The target is a bacterial nucleotidyltransferase domain protein. The site is a helix face and the neighbouring strands and loops, where hydrophobic side chains lie among charged ones, and the binder is a nanobody.

Target sequence: MKNKQIKNKKLKSLLPKIENRIRTTFGSKVLKIILFGSYARGDYNSESDVDIFVLINDNNLRKYRKDRVKIITEFLESNNLLLSIRIITADNFSTYKDVIPFYQNVMSQGITLYG

Starting nanobody: DVQLVESGGGLVQPGGSLRLSCAASGFTFSKYAMGWFRQAPGKEREFIGAIYWRKGKTFYAISEKGRFTISRDNSKNTLYLQMNSLRPEDTAVYYCAKGLEGGSKFEEDYEYWGQGTLVTVSS

This is the structural model for those sequences.
């Protein structure tokens, strides 16, 4: 991952670990991991969470939700960094990518970490 | 049987304060993250904040930081929400929720919910 647009030095140094933890915990069905929100735009403040979009080729999200909570807890406790991980199925994304503003904004303003 | 019962809601003037309680039973309260959410009429349920099972670990929706404080008393199996500087837009039904072990800002990471307590902030 190239971090040329990421202004926050702490986050920039942690992004490879965040990306790796998500991929290794969620497994091989992860298609993309994208940083979005204020940290991607550069208008974050000290209270901003770190918004992460994860595209998964799996329609059964229940196991990923439990794993998501585990990852969030780890980075909050270890790094005082609050992650906000949104999990979107490939089917939902492909169906709505041209009409849902959130999906359009992630793709236009986000920073790809994996995929 | 897991039960979560919110109380302490009511009518309050703008600028006022309320403390909500959530009495929990049917699980080992001290081992789970707990969250507070609210739902105003005609709107989606909105995350307020969560508290992890280790004391001192809380996080809040950005819009609520500084006005709302979440705490828990593990000896009483009770979760609290202290709300200060209330505004008319805080009018909503407030829900407590039990996490899947940890918590997040997402509703789907919580498996049991209370019935809610209404808070009305008059303008």
């Amino acid at each position: 991952m190239k971090n040329k647009q990421i202004k926050n030095k702490k986050l920039k140094s942690l992004l490879p670990k965040i990306e790796n933890r998500i991929r290794t915990t969620f497994g091989s069905k992860v298609l993309k991991i994208i940083l979005f929100g204020s940290y991607a735009r550069g208008d974050y403040n000290s209270e901003s969470d770190v918004d992460i979009f994860v595209l998964i080729n799996d329609n059964n999200l229940r196991k990923y939700r439990k794993d998501r909570v585990k990852i969030i807890t780890e980075f909050l406790e270890s790094n005082n960094l609050l992650l906000s991980i949104r999990i979107i199925t490939a089917d939902n994304f492909s169906t709505y990518k041209d009409v849902i503003p959130f999906y359009q904004n992630v793709m236009s303003q986000g920073i790809t970490l994996y995929g | 049987d897991v039960q979560l019962v919110e109380s302490g809601g009511g009518l309050v003037q703008p600028g006022g304060s309320l403390r909500l309680s959530c009495a929990a039973s049917g699980f080992t309260f001290s081992k789970y993250a707990m969250g507070w959410f609210r739902q105003a009429p005609g709107k989606e349920r909105e995350f307020i904040g969560a508290i992890y099972w280790r004391k001192g670990k809380t996080f809040y929706a950005i819009s609520e930081k500084g006005r709302f404080t979440i705490s828990r008393d593990n000896s009483k199996n009770t979760l609290y929400l202290q709300m200060n500087s209330l505004r008319p837009e805080d009018t909503a039904v407030y829900y407590c929720a039990k996490g899947l072990e940890g918590g997040s800002k997402f509703e789907e990471d919580y498996e049991y919910w209370g019935q809610g307590t209404l808070v009305t902030v008059s303008s």

Numbering runs sequentially along each chain, without an antibody scheme. The structures are predictions, and every verdict on binding is computed from them rather than measured.

At the start, the nanobody's CDR2 loop meets target Thr73, Leu76, Glu77 and Leu82, while CDR3 reaches from Arg68 on the target helix to the strand at Ser84 to Arg86. Each step begins from the best design so far and is judged against it.

G103K sharply decreases predicted affinity. Gly103 in CDR3 only grazes target Val69 and Ile72, and the variant has no reliable pose. A long, charged side chain is probably hard to house beside these hydrophobic residues.

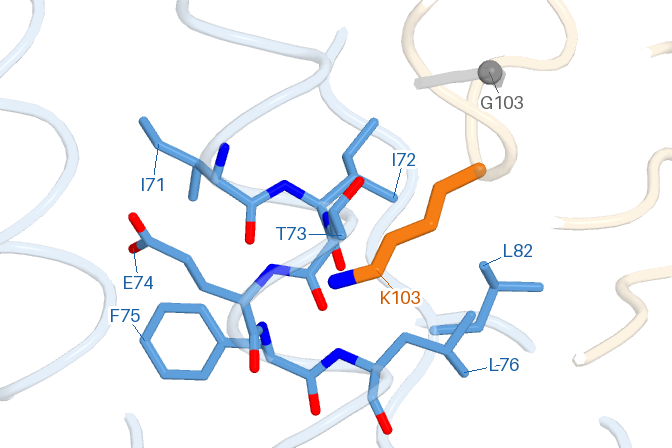
G103K overlaid on the earlier pose near target Ile72, Thr73 and Leu76, with the old side chain gray, the new one orange and target residues blue. Each close-up shows one of several predicted models, with close polar atoms joined by dashes; the text counts only contacts that most of the models share.

With F106Y, predicted binding is weaker. Phe106 in CDR3 rests against target Arg68, Ser84, Ile85 and Arg86. Tyrosine adds just a hydroxyl, which may lack room or a hydrogen-bond partner there.

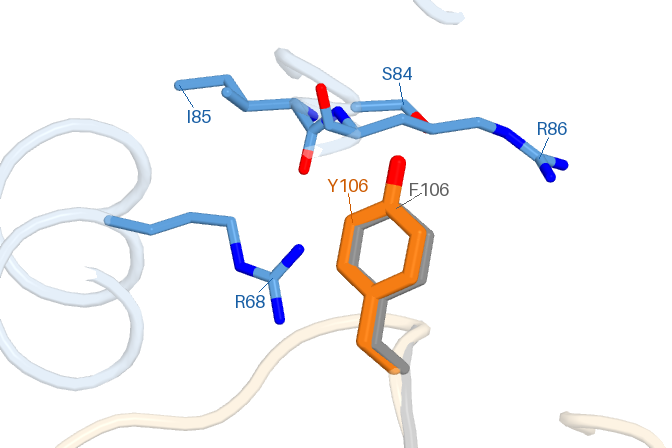
F106Y overlaid on the earlier pose, with target Arg68, Ser84, Ile85 and Arg86.

E108D lowers predicted affinity. Glu108 in CDR3 lies against target Arg65 and forms a salt bridge with Arg68. Aspartate keeps the charge but is one carbon shorter, so reach may matter.

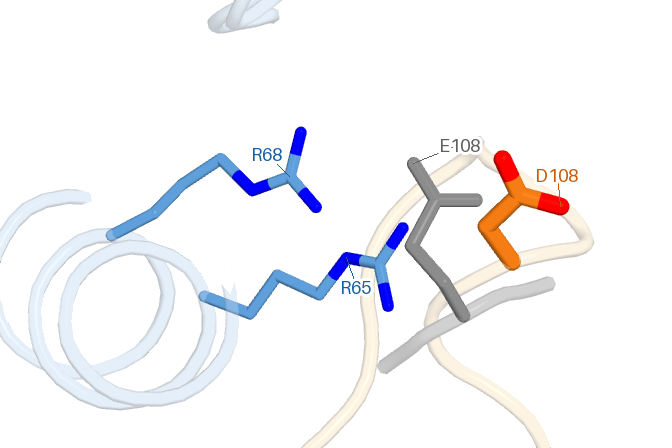
E108D beside target Arg65 and Arg68.

Predicted binding is much weaker after S104Q. Ser104 in CDR3 makes only glancing contact with target Ile72. The larger glutamine might crowd the loop, though there is no dependable pose to confirm it.

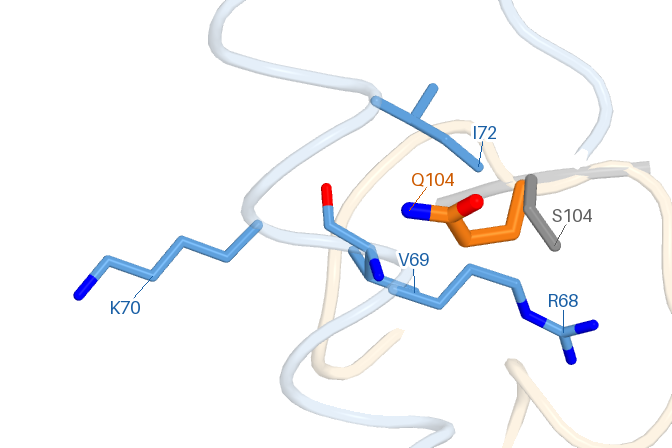
S104Q overlaid on the earlier pose, near target Arg68, Val69 and Ile72.

K57G brings a large decrease in predicted affinity. Lys57 in CDR2 hardly meets target Leu76, so lost contact does not explain it. Glycine may make the loop too flexible.

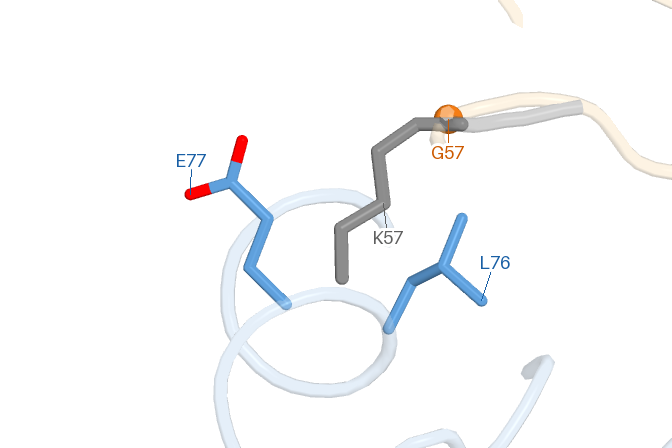
K57G overlaid on the earlier pose, with target Leu76 and Glu77.

For E101W, predicted affinity is lower. Glu101 in CDR3 sits just within reach of target Lys66. A bulky, neutral ring may give up a weak attraction to that positive charge.

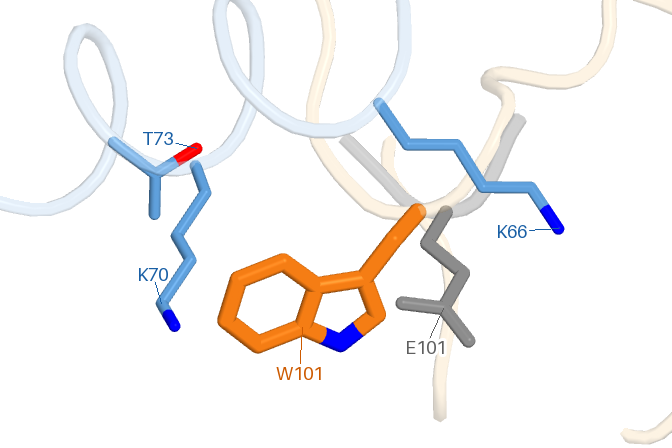
E101W near target Lys66, Lys70 and Thr73.

Y52L increases predicted affinity. Tyr52 in CDR2 hydrogen-bonds to target Thr73 and lies against Thr73 and Leu76, whereas leucine leans on Glu77. Binder Leu100 also gains contact with target Arg65 and Val69. The smaller side chain may let the loops settle more favorably, outweighing the lost hydrogen bond. This change is carried forward.

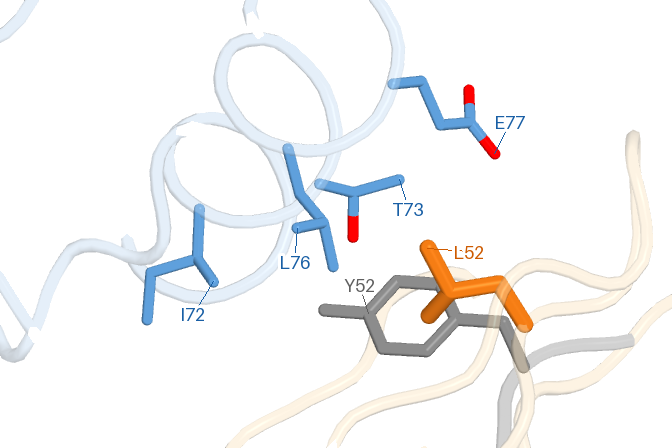
Y52L among target Ile72, Thr73, Leu76 and Glu77.

G102F makes predicted binding much weaker. Gly102 in CDR3 skims target Val69 and Thr73, and the variant cannot be placed with confidence. The loop, as currently shaped, may be unable to accommodate a ring.

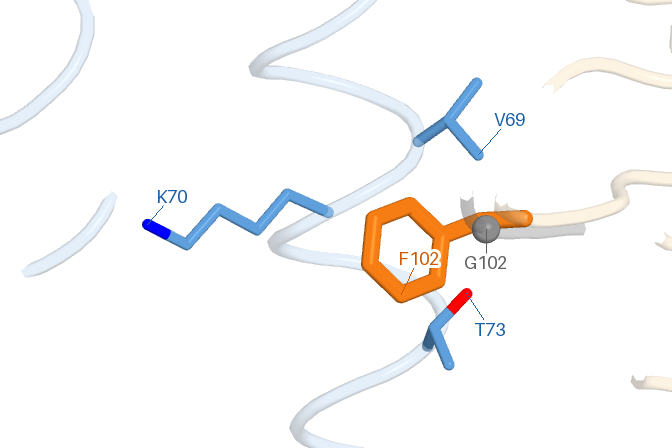
G102F beside target Val69, Lys70 and Thr73.

With A33S+G102F, predicted affinity is again far lower. Ala33 in CDR1 has no consistent contact with the target, and serine there does not rescue the phenylalanine.

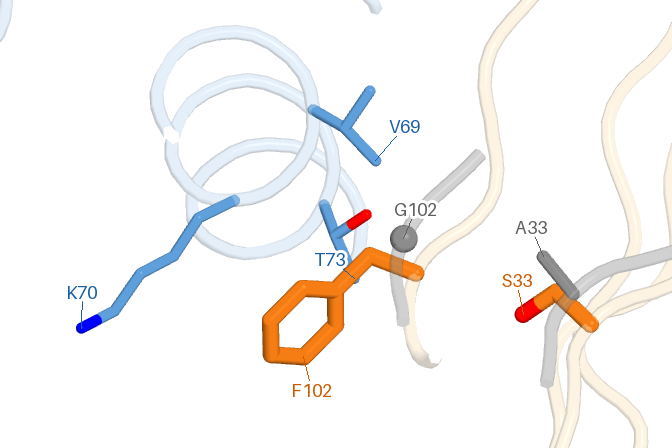
A33S+G102F, with target Val69, Lys70 and Thr73.

R54K leaves predicted affinity about the same. Arg54 in CDR2 forms a salt bridge with target Glu77, which lysine only brushes. A nearby positive charge may be enough, but with no gain, arginine stays.

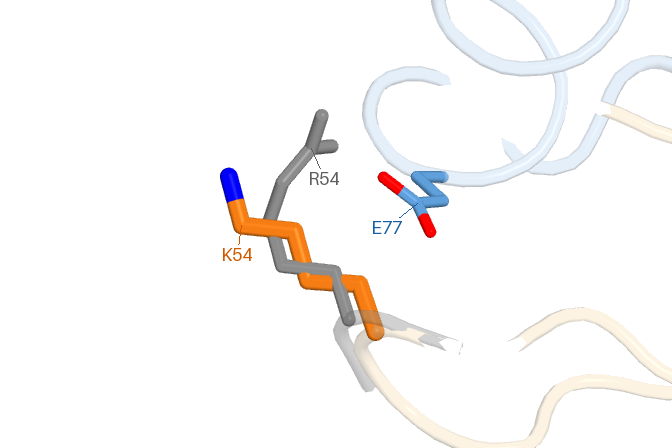
R54K next to target Glu77.

Predicted affinity decreases steeply with D109P. Asp109 in CDR3 forms a salt bridge with target Arg68 and touches Val69. Proline removes the charge and restricts the backbone, and either could account for the loss.

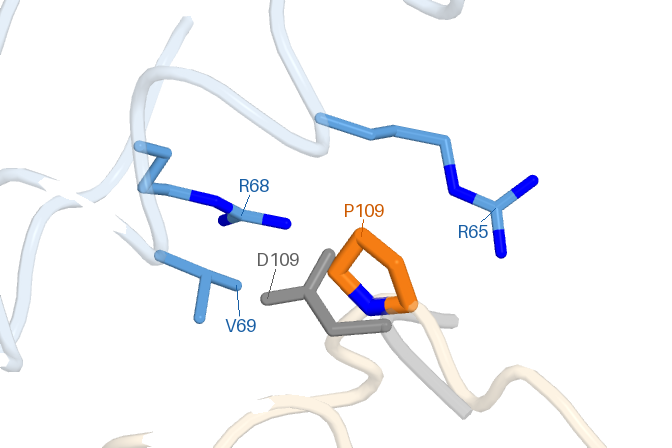
D109P near target Arg65, Arg68 and Val69.

L52H gives far weaker predicted binding. Binder Leu52 rests on target Glu77, while the histidine variant has no trustworthy pose. Since leucine also outperforms tyrosine, the position seems to prefer an aliphatic side chain to a ring with polar atoms.

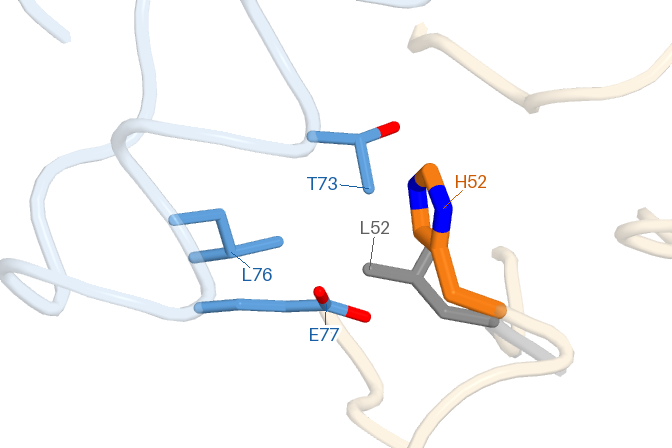
L52H overlaid on the earlier pose, with target Thr73, Leu76 and Glu77.

After K57I, predicted binding is essentially unchanged. In the best design so far, binder Lys57 lies against target Leu76 and hydrogen-bonds to Asn80. Isoleucine contacts Leu76 and Glu77 but loses that bond, apparently an even trade, and the change is not kept.

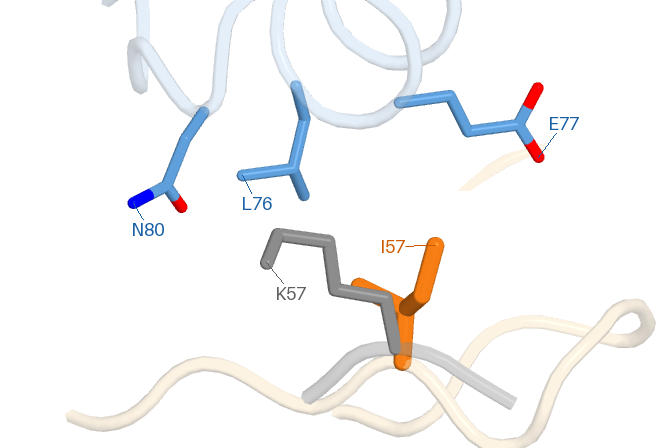
K57I with target Leu76, Glu77 and Asn80.

F59I+F106W decreases predicted affinity. Phe59 in CDR2 covers target Leu76 and Leu82, while binder Phe106 sits against target Arg68 and the strand. Shrinking one could lose packing and enlarging the other could crowd it, but this step cannot separate the effects.

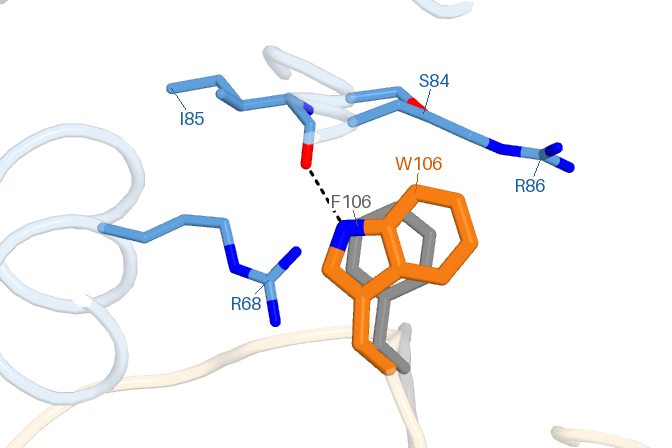
F106W beside target Arg68, Ser84, Ile85 and Arg86.

With G102F+G103P, predicted affinity is higher. Before, binder Gly102 only skims target Val69 and Thr73, and the Gly103 backbone hydrogen-bonds to Thr73. Now the pose shifts: Phe102 presses on target Val69 and Ile72, and Pro103 on Leu82, matching nonpolar side chains to a nonpolar surface.

Elsewhere, binder Phe59 moves from target Leu82 to Asn80, and binder Lys105 regains a salt bridge with target Asp51. Binder Lys57 and Leu100 lose their packing against target Leu76 and Arg65, respectively. Because G102F alone is so unfavorable, proline plausibly reshapes the loop so that the ring fits. Both changes are kept.

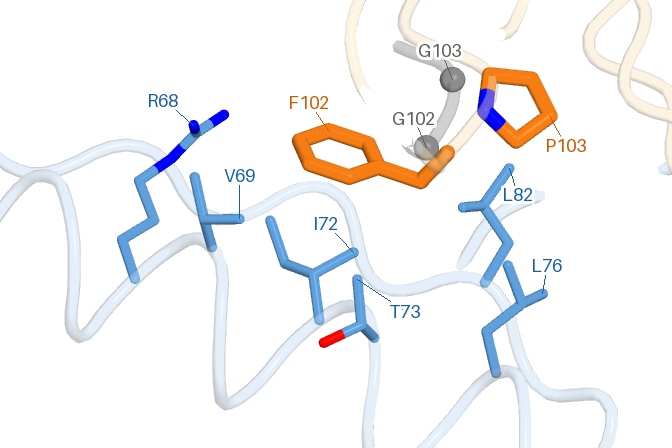
G102F+G103P with the old binder overlaid on the new pose, near target Val69, Ile72, Thr73 and Leu82.

F102L greatly lowers predicted affinity. Binder Phe102 spans target Val69 and Ile72, and the leucine variant finds no convincing pose. Hydrophobicity alone seems insufficient without the ring's reach or flat face.

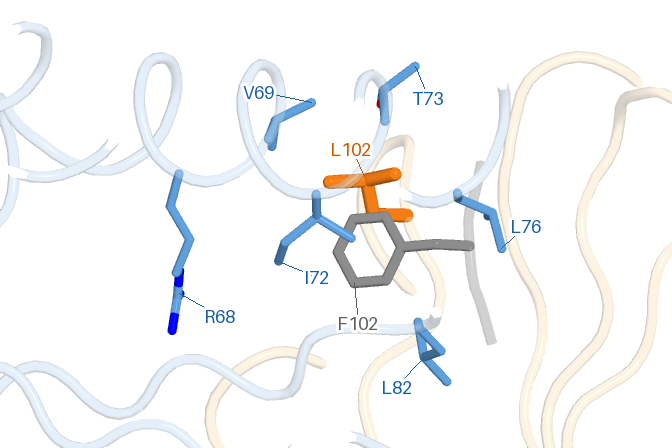
F102L among target Val69, Ile72, Leu76 and Leu82.

Predicted binding is much weaker with K57I+F102G. Binder Lys57 now only grazes target Asn80, whereas glycine at 102 strips away the ring covering target Val69 and Ile72. The missing ring is the likelier cause, though this step alone cannot show that.

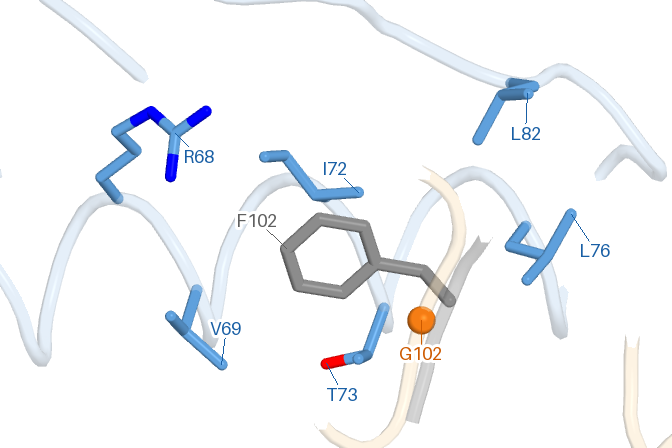
F102G overlaid on the earlier pose, near target Val69, Ile72, Leu76 and Leu82.

K57I by itself increases predicted affinity. In place of lysine's faint contact with target Asn80, isoleucine settles on Leu76, and binder Lys55 gains a salt bridge with target Glu77. The change was neutral earlier and probably helps now because lysine contributes little in the shifted pose. It is kept, and it points to F102G as the cause of the previous loss.

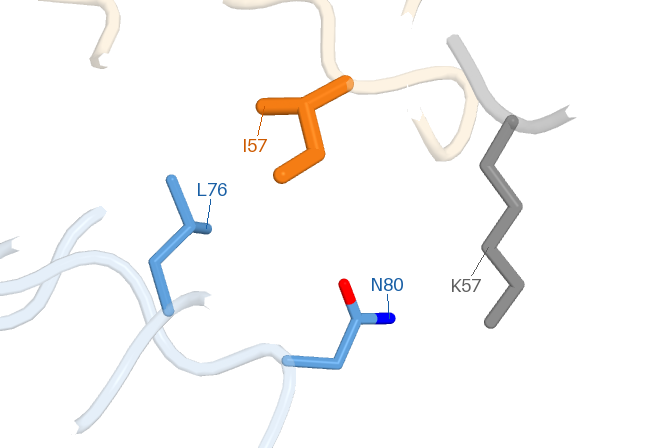
K57I with the old binder overlaid on the new pose, beside target Leu76 and Asn80.

The best design overall carries Y52L+K57I+G102F+G103P. Its predicted binding is far stronger than the starting nanobody's, with moderate confidence in the modelled interface.

Final sequence: DVQLVESGGGLVQPGGSLRLSCAASGFTFSKYAMGWFRQAPGKEREFIGAILWRKGITFYAISEKGRFTISRDNSKNTLYLQMNSLRPEDTAVYYCAKGLEFPSKFEEDYEYWGQGTLVTVSS

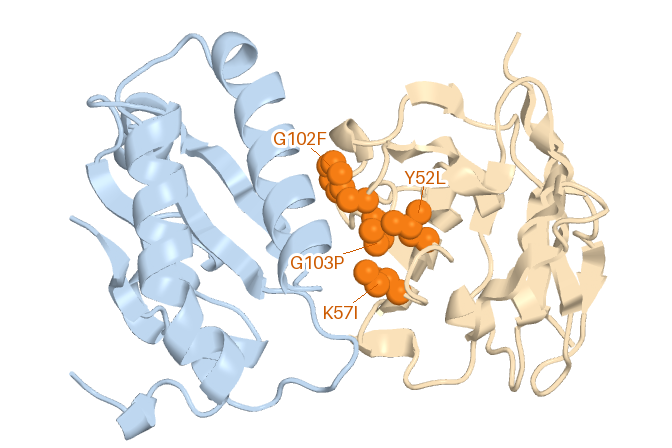
The final complex, with the target pale blue, the binder pale orange and side chains that differ from the start as orange spheres.

The predictions favor a binder that covers this target's hydrophobic patch and pairs with the charges around it. On the patch, that means an aromatic Phe102 against target Val69 and Ile72, accompanied by Pro103 on target Leu82. From CDR2, nonpolar Ile57 and Phe59 cover target Leu76 and Leu82, and leucine is the best residue tried at binder position 52. Binder Phe106 supplies a plain ring against target Ser84 and Arg86.

Around the patch, the binder's positive Arg54 and Lys55 pair with target Glu77, its Lys105 with target Asp49 and Asp51, and its negative Asp109 with target Arg68.

In the binder, the predictions disfavor lysine at 103, glutamine at 104, tryptophan at 101, tyrosine at 106, histidine at 52, a shorter acid at 108, glycine at 57 and proline at 109. They favor the ring at 102 only alongside proline at 103, so those two are best treated as a unit.